Target, jmjC domain-containing protein 8-like from Saccostrea cucullata: MTLHYKFQDGVDDSIFFLGASSSGVSFHKHADAWNRVIYGQKRWFLFPSTHTPPGGVYPGFTQMEWYDRIYPSLSGEDLPMECVQEAGEILYLPEGTYHGTINLGDTVAIGIQKKEASIETEKLFYK

Starting antibody Fv, numbered sequentially along each chain: VH: QVQLQQSGAELMKPGASVKISCKATGYDFDYQFIEWVKQRPGHGLEWIGEIDPDDGYAHYNEKFKGKATFTADKSSNTAYMQLSSLTSEDSAVYYCARPDDPDNEAMTYWGQGTSVTVSS VL: DIKMTQSPSSMYASLGERVTITCKASQDLFDLVNWFQQKPGKSPKTLIYRAEKLADGVPSRFSGSGSGQDYSLTISSLEYEDMGIYYCLQEFKPPRTFGSGTKLEIK

Folding the sequences together gives this model.
Amino acid sequence: MTLHYKFQDGVDDSIFFLGASSSGVSFHKHADAWNRVIYGQKRWFLFPSTHTPPGGVYPGFTQMEWYDRIYPSLSGEDLPMECVQEAGEILYLPEGTYHGTINLGDTVAIGIQKKEASIETEKLFYK
Amino acid sequence: QVQLQQSGAELMKPGASVKISCKATGYDFDYQFIEWVKQRPGHGLEWIGEIDPDDGYAHYNEKFKGKATFTADKSSNTAYMQLSSLTSEDSAVYYCARPDDPDNEAMTYWGQGTSVTVSS
Amino acid sequence: DIKMTQSPSSMYASLGERVTITCKASQDLFDLVNWFQQKPGKSPKTLIYRAEKLADGVPSRFSGSGSGQDYSLTISSLEYEDMGIYYCLQEFKPPRTFGSGTKLEIK
């Protein structure tokens, strides 16, 4: 089973992730992205772009701190969507999706984040 | 040093619109929300809403939907708030502010305020 | 919306006195509370963030405490420059909501 994937279109950033168990990335959002776990597992917490994660964007918590202190008390519409990404799986993140992660065990992943081909780039080429 | 510089005071007639600017310096404009706050004399502080300058997405306090509109210009590091259909209740000092940095080394920073006066 | 009930609305205190201002939230805020000071004609200034952390350049006589729904700002020994209006703000979720303010006067 092959664990590699590449966007063939647009300007993309390739990002290598290596994290110990319980490490992760705090809630944030960006352009379209793909994430493939090569080894280990990654737990995802997701919110739509219209729903700021409660306590997740602007208190300076790590994702594990948020999970320990805030997550157990969330209910109803404040609940994130969640999944556990297994090795070999690819997760697609639409632009603007709030997301944060926690590694389950030592985890290796590769992400591809689509960069906008900018109108400014086209203007520079048309002198 | 983080600074938020707002446009000057405005004297407006009822029914008009006004656009307040907030120019940011001393940090990466794209990485922080810009908050907008209203202060009327004797009424304390009210949160109007916020804008993410990276993608232009805005969250409004329901009370101000239809009254306030946020935009941001990444090329000039400037956020804008437009107030429409002005009434005397819109007479206030309006602040832009930057929330605390998630890395907790930064403090919330406030612009100097913009006074809007609506009179017949 | 999260309601922030701030008290007292105003108070008089003597120099050197210990002053405490409280905010009660309508739900748990997980310490995501800031305290601001506003002097006449000035923009608000952050004193305390995350309920208890002292902002840079703020005198050590200011402190924050509390958890859950109940938070306090304390001035251990009131000084003349401490006159002004004090606000709490919840930062747990939108809409971000302020307390109604506490006007602190000396004498």

All structures and outcomes are computed rather than measured, with each effect drawn from a comparison of predicted interfaces.

## Candidate 1: CDR-H3 and CDR-L2

Heavy-chain D100→L and P102→A with light-chain R50→L are predicted to destabilize the complex relative to the starting design, which remains the reference. The binder shifts, and the backbone hydrogen bond from heavy-chain P102 to target G60 disappears. Light-chain L50 removes a positive charge near target R69, but also gives up the arginine's contact with target F61. The lost contacts may outweigh the relief from repulsion.

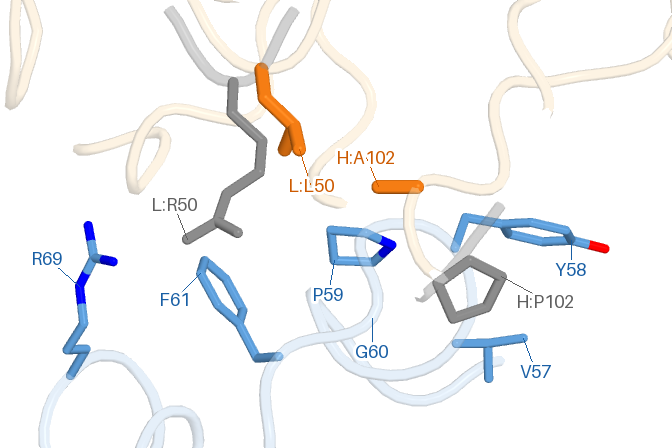
Light-chain R50→L and heavy-chain P102→A near target Y58, G60, F61 and R69, with old side chains gray, new ones orange and target residues blue. Only one of the repeated predictions is pictured each time, with dashes for its possible hydrogen bonds; the text goes by what most predictions agree on, which may be fewer bonds.

## Candidate 2: light-chain 31

Light-chain D31→E is predicted to bind more tightly and becomes the reference. Both acids form a salt bridge with target R69. Glutamate is one methylene longer, which may give the charge pair a more comfortable geometry. The binder also moves, and light-chain L32 loses contact with target P59, so the effect need not be purely local.

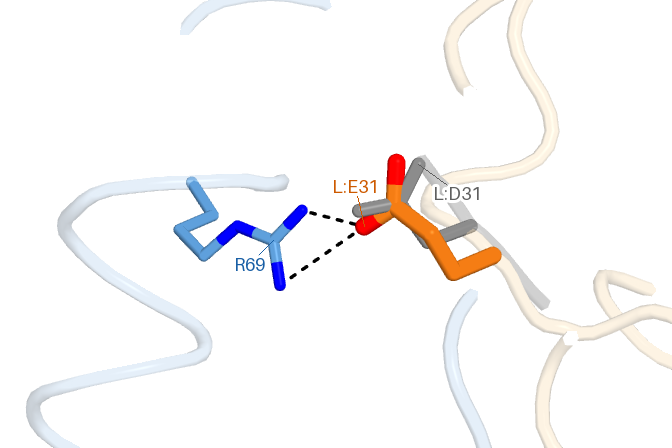
Light-chain D31→E beside target R69.

## Candidate 3: light-chain 50

Light-chain R50→Y gives a predicted loss and is dropped. In this reference the arginine only grazes target G60 and F61, and tyrosine makes similarly faint contact with target P59 and G60. Heavy-chain E105 even gains a contact with target P59, so the contacts do not explain the loss.

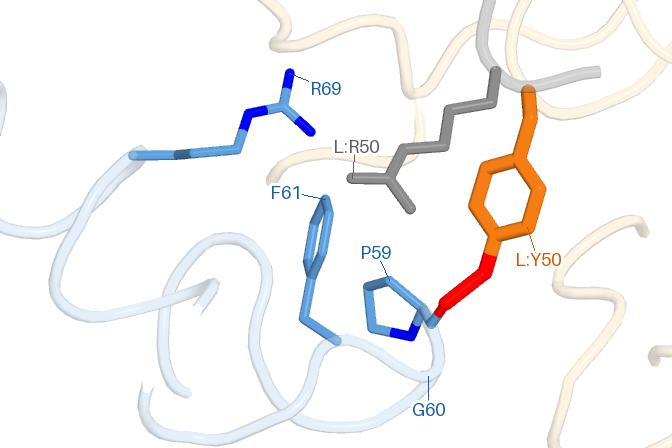
Light-chain R50→Y near target P59, G60, F61 and R69.

## Candidate 4: three aromatic replacements

Heavy-chain Y57→F with light-chain F30→Y and P94→Y is predicted to destabilize the complex severely, and the reference stands. Beforehand, heavy-chain Y57 lies against target S49 and T50, light-chain F30 against target R69 and I70, and light-chain P94 against target T52. The altered binder cannot be placed reliably, so its contacts are unknown and no single replacement can be blamed.

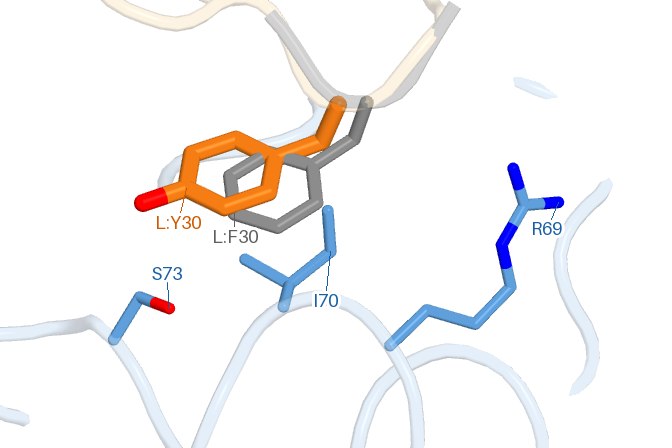
Light-chain F30→Y near target R69, I70 and S73.

## Candidate 5: heavy-chain 99

Heavy-chain P99→S leaves predicted binding about the same and is not kept. Although the binder shifts, neither residue has a lasting contact with the target, which may be why exchanging a rigid ring for a small polar side chain matters little.

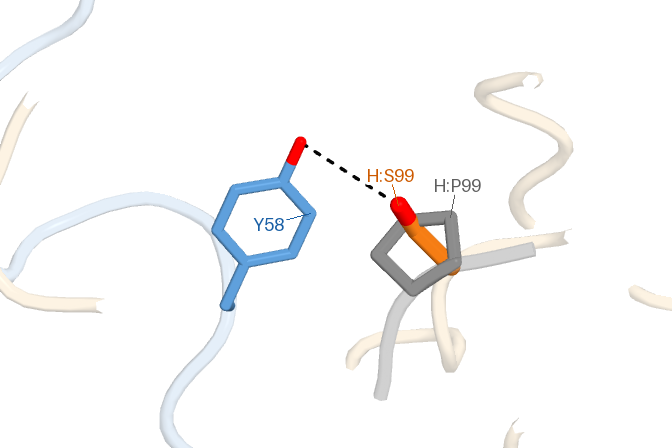
Heavy-chain P99→S near target Y58, with the old binder laid onto the new pose.

## Candidate 6: CDR-H1 and CDR-H2

Heavy-chain F33→Y, P53→I and Y57→Q together are predicted to stabilize the complex, and all three enter the reference. Heavy-chain F33 rests against target Y58, whereas in the new pose Y33 lies along target K29 and hydrogen-bonds to target Y98. Heavy-chain Q57 trades the tyrosine's packing against target S49 and T50 for packing against target K29 and S49, with hydrogen bonds to K29, Y98 and the S49 backbone. Heavy-chain position 53 has no steady contact before or after.

The new hydroxyl and amide plausibly suit this polar patch by supplying hydrogen-bond partners, though the gain can only be assigned to the whole set.

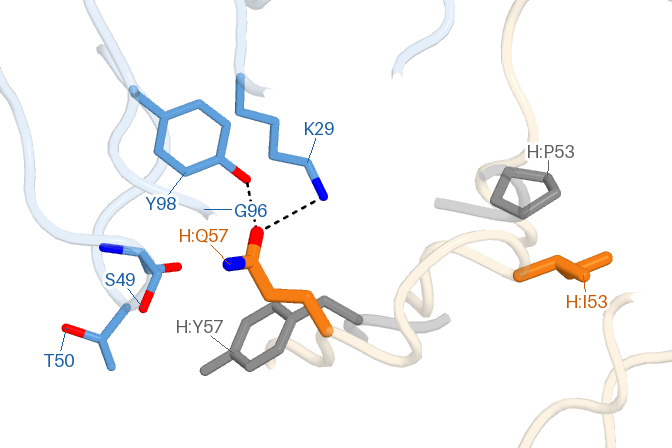
Heavy-chain Y57→Q and P53→I with target K29, S49, T50 and Y98.

## Candidate 7: CDR-H2

With heavy-chain D54→F, Q57→K and H59→V, the antibody is predicted to bind more weakly, so the reference is unchanged. Heavy-chain K57 loses the glutamine's hydrogen bonds and only brushes target S49 and T50. Heavy-chain V59 still meets target T50, but its side chain cannot replace the histidine's hydrogen bonds to target T52 and the S49 backbone. Heavy-chain position 54 stays marginal as the pose shifts. Losing the polar network is a likely cause, perhaps aggravated by a positive charge near target K29.

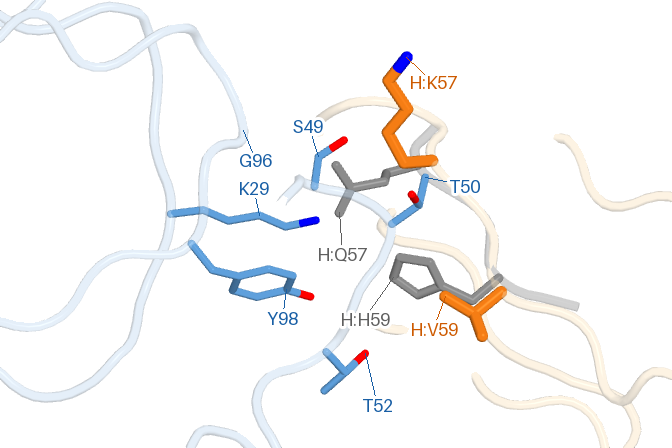
Heavy-chain Q57→K and H59→V near target K29, S49, T50, T52 and Y98.

## Candidate 8: CDR-H1, CDR-H3 and CDR-L3

Heavy-chain D30→N and D103→E with light-chain F92→W bring a large predicted loss and are discarded. Neither heavy-chain aspartate steadily engages the target in the reference. Light-chain F92, however, nestles among target P54, G55 and I70 and forms a backbone-to-backbone hydrogen bond with G55. Tryptophan may be too bulky there, but this is uncertain with three replacements and no dependable model of the new complex.

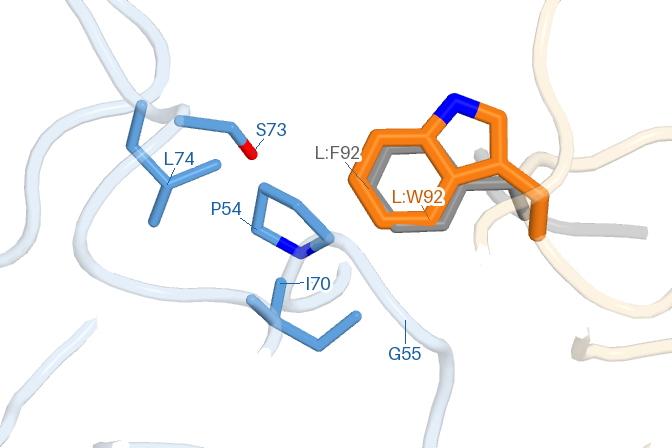
Light-chain F92→W near target P54, G55, I70, S73 and L74.

## Candidate 9: CDR-H1, CDR-H2 and CDR-L1

Heavy-chain Y31→L and D54→S with light-chain F30→L are predicted to weaken binding greatly, and none is kept. In the reference, heavy-chain Y31 leans on target I119, heavy-chain D54 skims target S118, and light-chain F30 covers target R69 and I70. No trustworthy pose emerges afterward. Leucine may be a poor substitute for the broad, flat face of either ring.

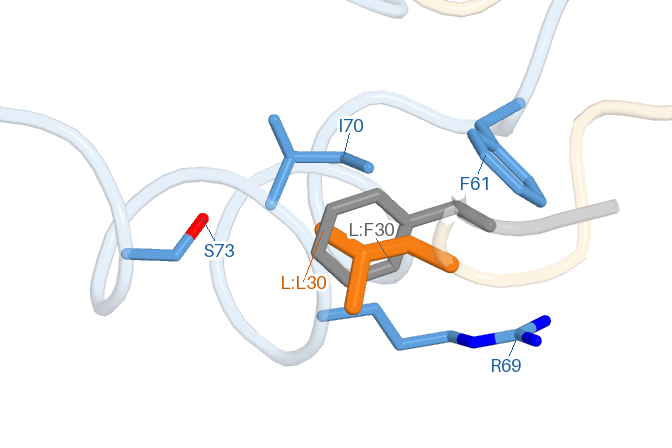
Light-chain F30→L near target F61, R69, I70 and S73.

## Candidate 10: CDR-H1 and CDR-L3

Heavy-chain D30→W and Y31→I with light-chain F92→I are predicted to destabilize the complex strongly, leaving the reference in place. Light-chain I92 keeps the backbone hydrogen bond to target G55 but loses the ring's packing against target P54, G55 and I70. Heavy-chain I31 loses target I119, and heavy-chain W30, like the aspartate, finds no partner.

As the binder moves, heavy-chain Q57 loses its packing against target K29 and its hydrogen bond to target Y98, while heavy-chain P102 leaves target Y58. The aromatic contacts may therefore help position the whole interface.

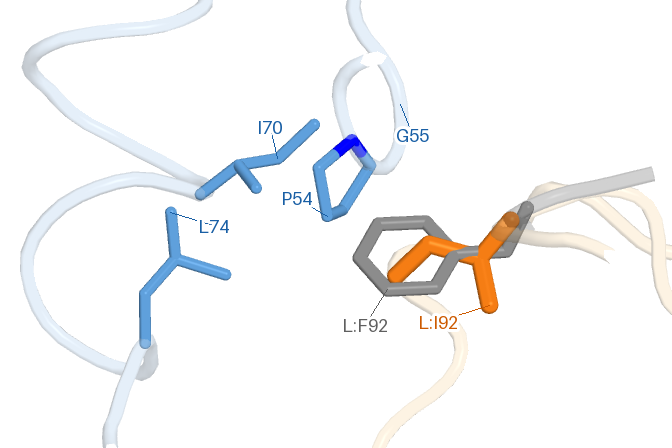
Light-chain F92→I near target P54, G55, I70 and L74.

## Candidate 11: CDR-H3, CDR-L1 and CDR-L3

Heavy-chain D101→E with light-chain V33→L and P94→N yields a predicted gain and becomes the reference. The first two positions have no persistent target contact in either form. Light-chain N94 touches target T52 more lightly than proline does, and heavy-chain P102 loses its contact with target Y58. These contacts do not account for the gain; an indirect effect on loop shape is possible.

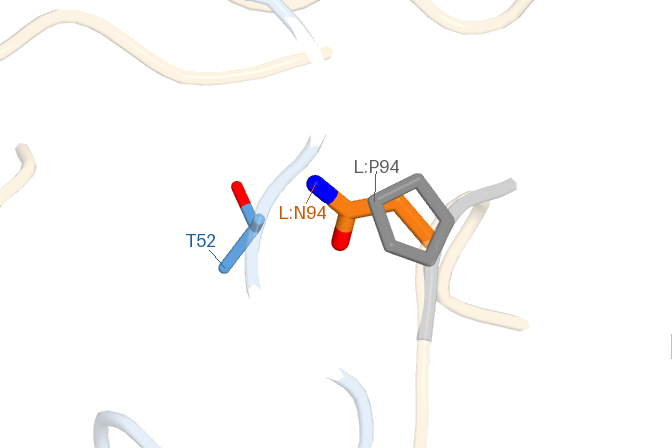
Light-chain P94→N beside target T52.

## Candidate 12: CDR-H2 and CDR-L3

With heavy-chain Q57→L and H59→Y plus light-chain F92→W, the antibody is predicted to bind far more weakly, and the set is dropped. In the reference, heavy-chain Q57 and H59 both hydrogen-bond to the target S49 backbone, and H59 also bonds to target T52 and sits against target T50 and Y98. The new complex cannot be modelled with confidence. Leucine's side chain cannot hydrogen-bond, and the larger rings may crowd their sites. Light-chain W92 again accompanies a large loss, but is not tested alone.

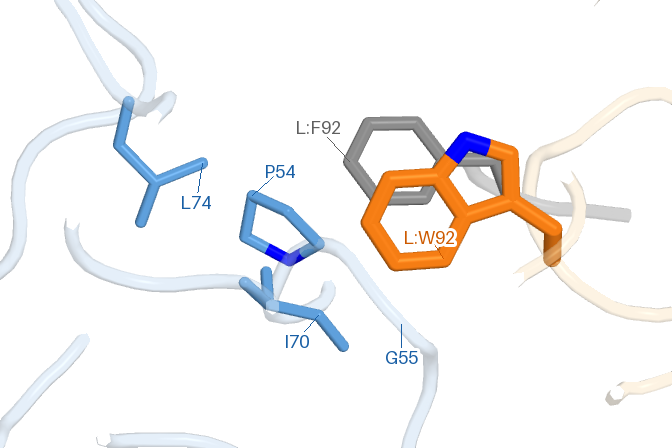
Light-chain F92→W near target P54, G55, I70 and L74.

## Candidate 13: CDR-H1 and CDR-L1

Heavy-chain Y33→F with light-chain F30→Y and E31→K produces a steep predicted loss, so the reference holds. Without the hydroxyl, heavy-chain F33 loses the hydrogen bonds to target K29 and Y98. Light-chain K31 reverses the charge and loses the salt bridge to target R69. Light-chain Y30 keeps target I70, exchanges target R69 for F61 and hydrogen-bonds to target S73, while light-chain L32 loses target F61. The broken polar contacts probably outweigh the new one.

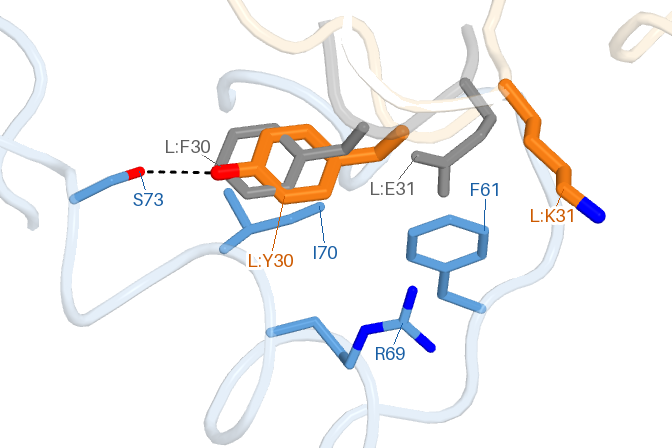
Light-chain F30→Y and E31→K near target F61, R69, I70 and S73.

## Candidate 14: heavy-chain 105

Heavy-chain E105→G is predicted to be roughly neutral and is not adopted. Glutamate lies against target Y58 and P59, which glycine scarcely reaches. That packing apparently contributes little, or added backbone freedom offsets its loss.

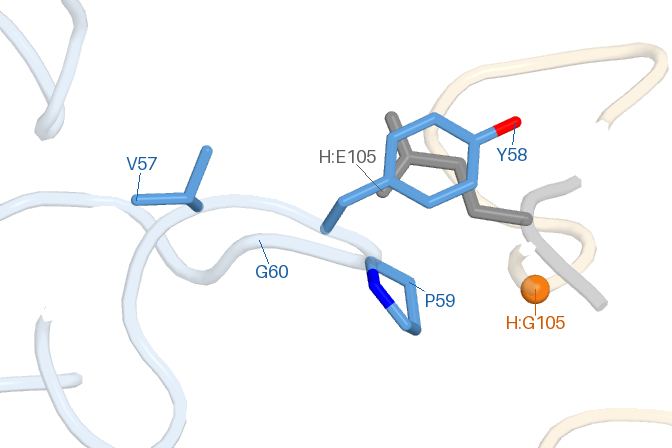
Heavy-chain E105→G near target V57, Y58, P59 and G60.

## Candidate 15: CDR-H1, CDR-L2 and CDR-L3

Heavy-chain Q32→L with light-chain R50→Y and E91→M makes no clear difference to predicted binding, and the reference stays. Heavy-chain L32 and light-chain M91 give up faint contacts with target Y58. Light-chain Y50 hydrogen-bonds to the backbone of target G60, which arginine only grazes. Since R50→Y alone is a predicted loss in candidate 3, its effect may depend on the surrounding sequence or be offset here.

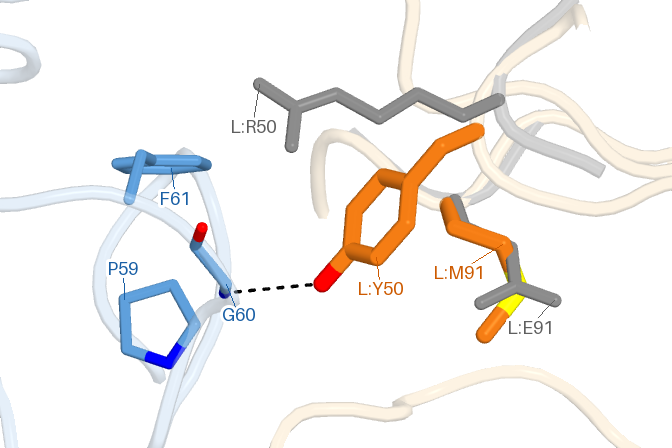
Light-chain R50→Y and E91→M near target P59, G60 and F61.

## What the predictions favor

The best design is candidate 11, predicted to bind far more tightly than the start. It carries heavy-chain F33→Y, P53→I, Y57→Q and D101→E, and light-chain D31→E, V33→L and P94→N.

Its sequence: VH: QVQLQQSGAELMKPGASVKISCKATGYDFDYQYIEWVKQRPGHGLEWIGEIDIDDGQAHYNEKFKGKATFTADKSSNTAYMQLSSLTSEDSAVYYCARPDEPDNEAMTYWGQGTSVTVSS VL: DIKMTQSPSSMYASLGERVTITCKASQDLFELLNWFQQKPGKSPKTLIYRAEKLADGVPSRFSGSGSGQDYSLTISSLEYEDMGIYYCLQEFKNPRTFGSGTKLEIK

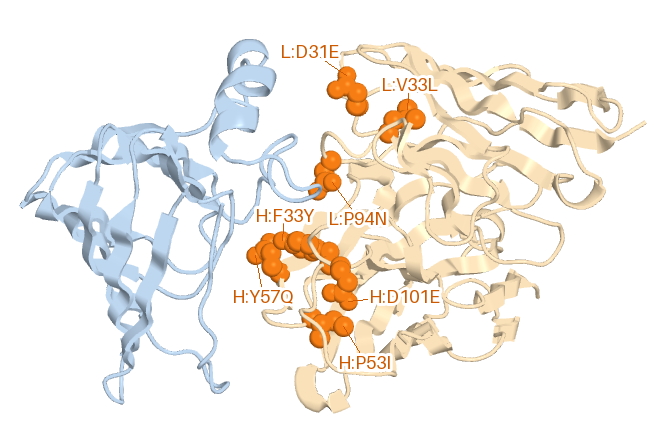
The whole final complex, with the target pale blue, the binder pale orange and side chains that differ from the start as orange spheres.

On the heavy chain, the predictions favor polar partners for target K29, S49, T52 and Y98: tyrosine at 33, glutamine at 57 and histidine at 59 for hydrogen bonds, and aspartates at 52 and 55 for salt bridges to target K29.

On the light chain, they favor hydrophobic packing flanked by charge pairs. Phenylalanines at 30 and 92 share target I70, with the first also covering target R69 and the second target P54 and G55. Light-chain L32 meets target G55, P59 and F61, light-chain E31 pairs with target R69, and light-chain K93 with target D78. Glutamate over aspartate at light-chain 31 is the only gain traced to a single replacement.

The predictions disfavor sets that strip hydrogen-bonding groups from heavy-chain 33, 57 or 59, put lysine at heavy-chain 57 or light-chain 31, or replace light-chain F30, light-chain F92 or heavy-chain Y31. These warnings all rest on combined replacements, so the cost of each alone remains uncertain.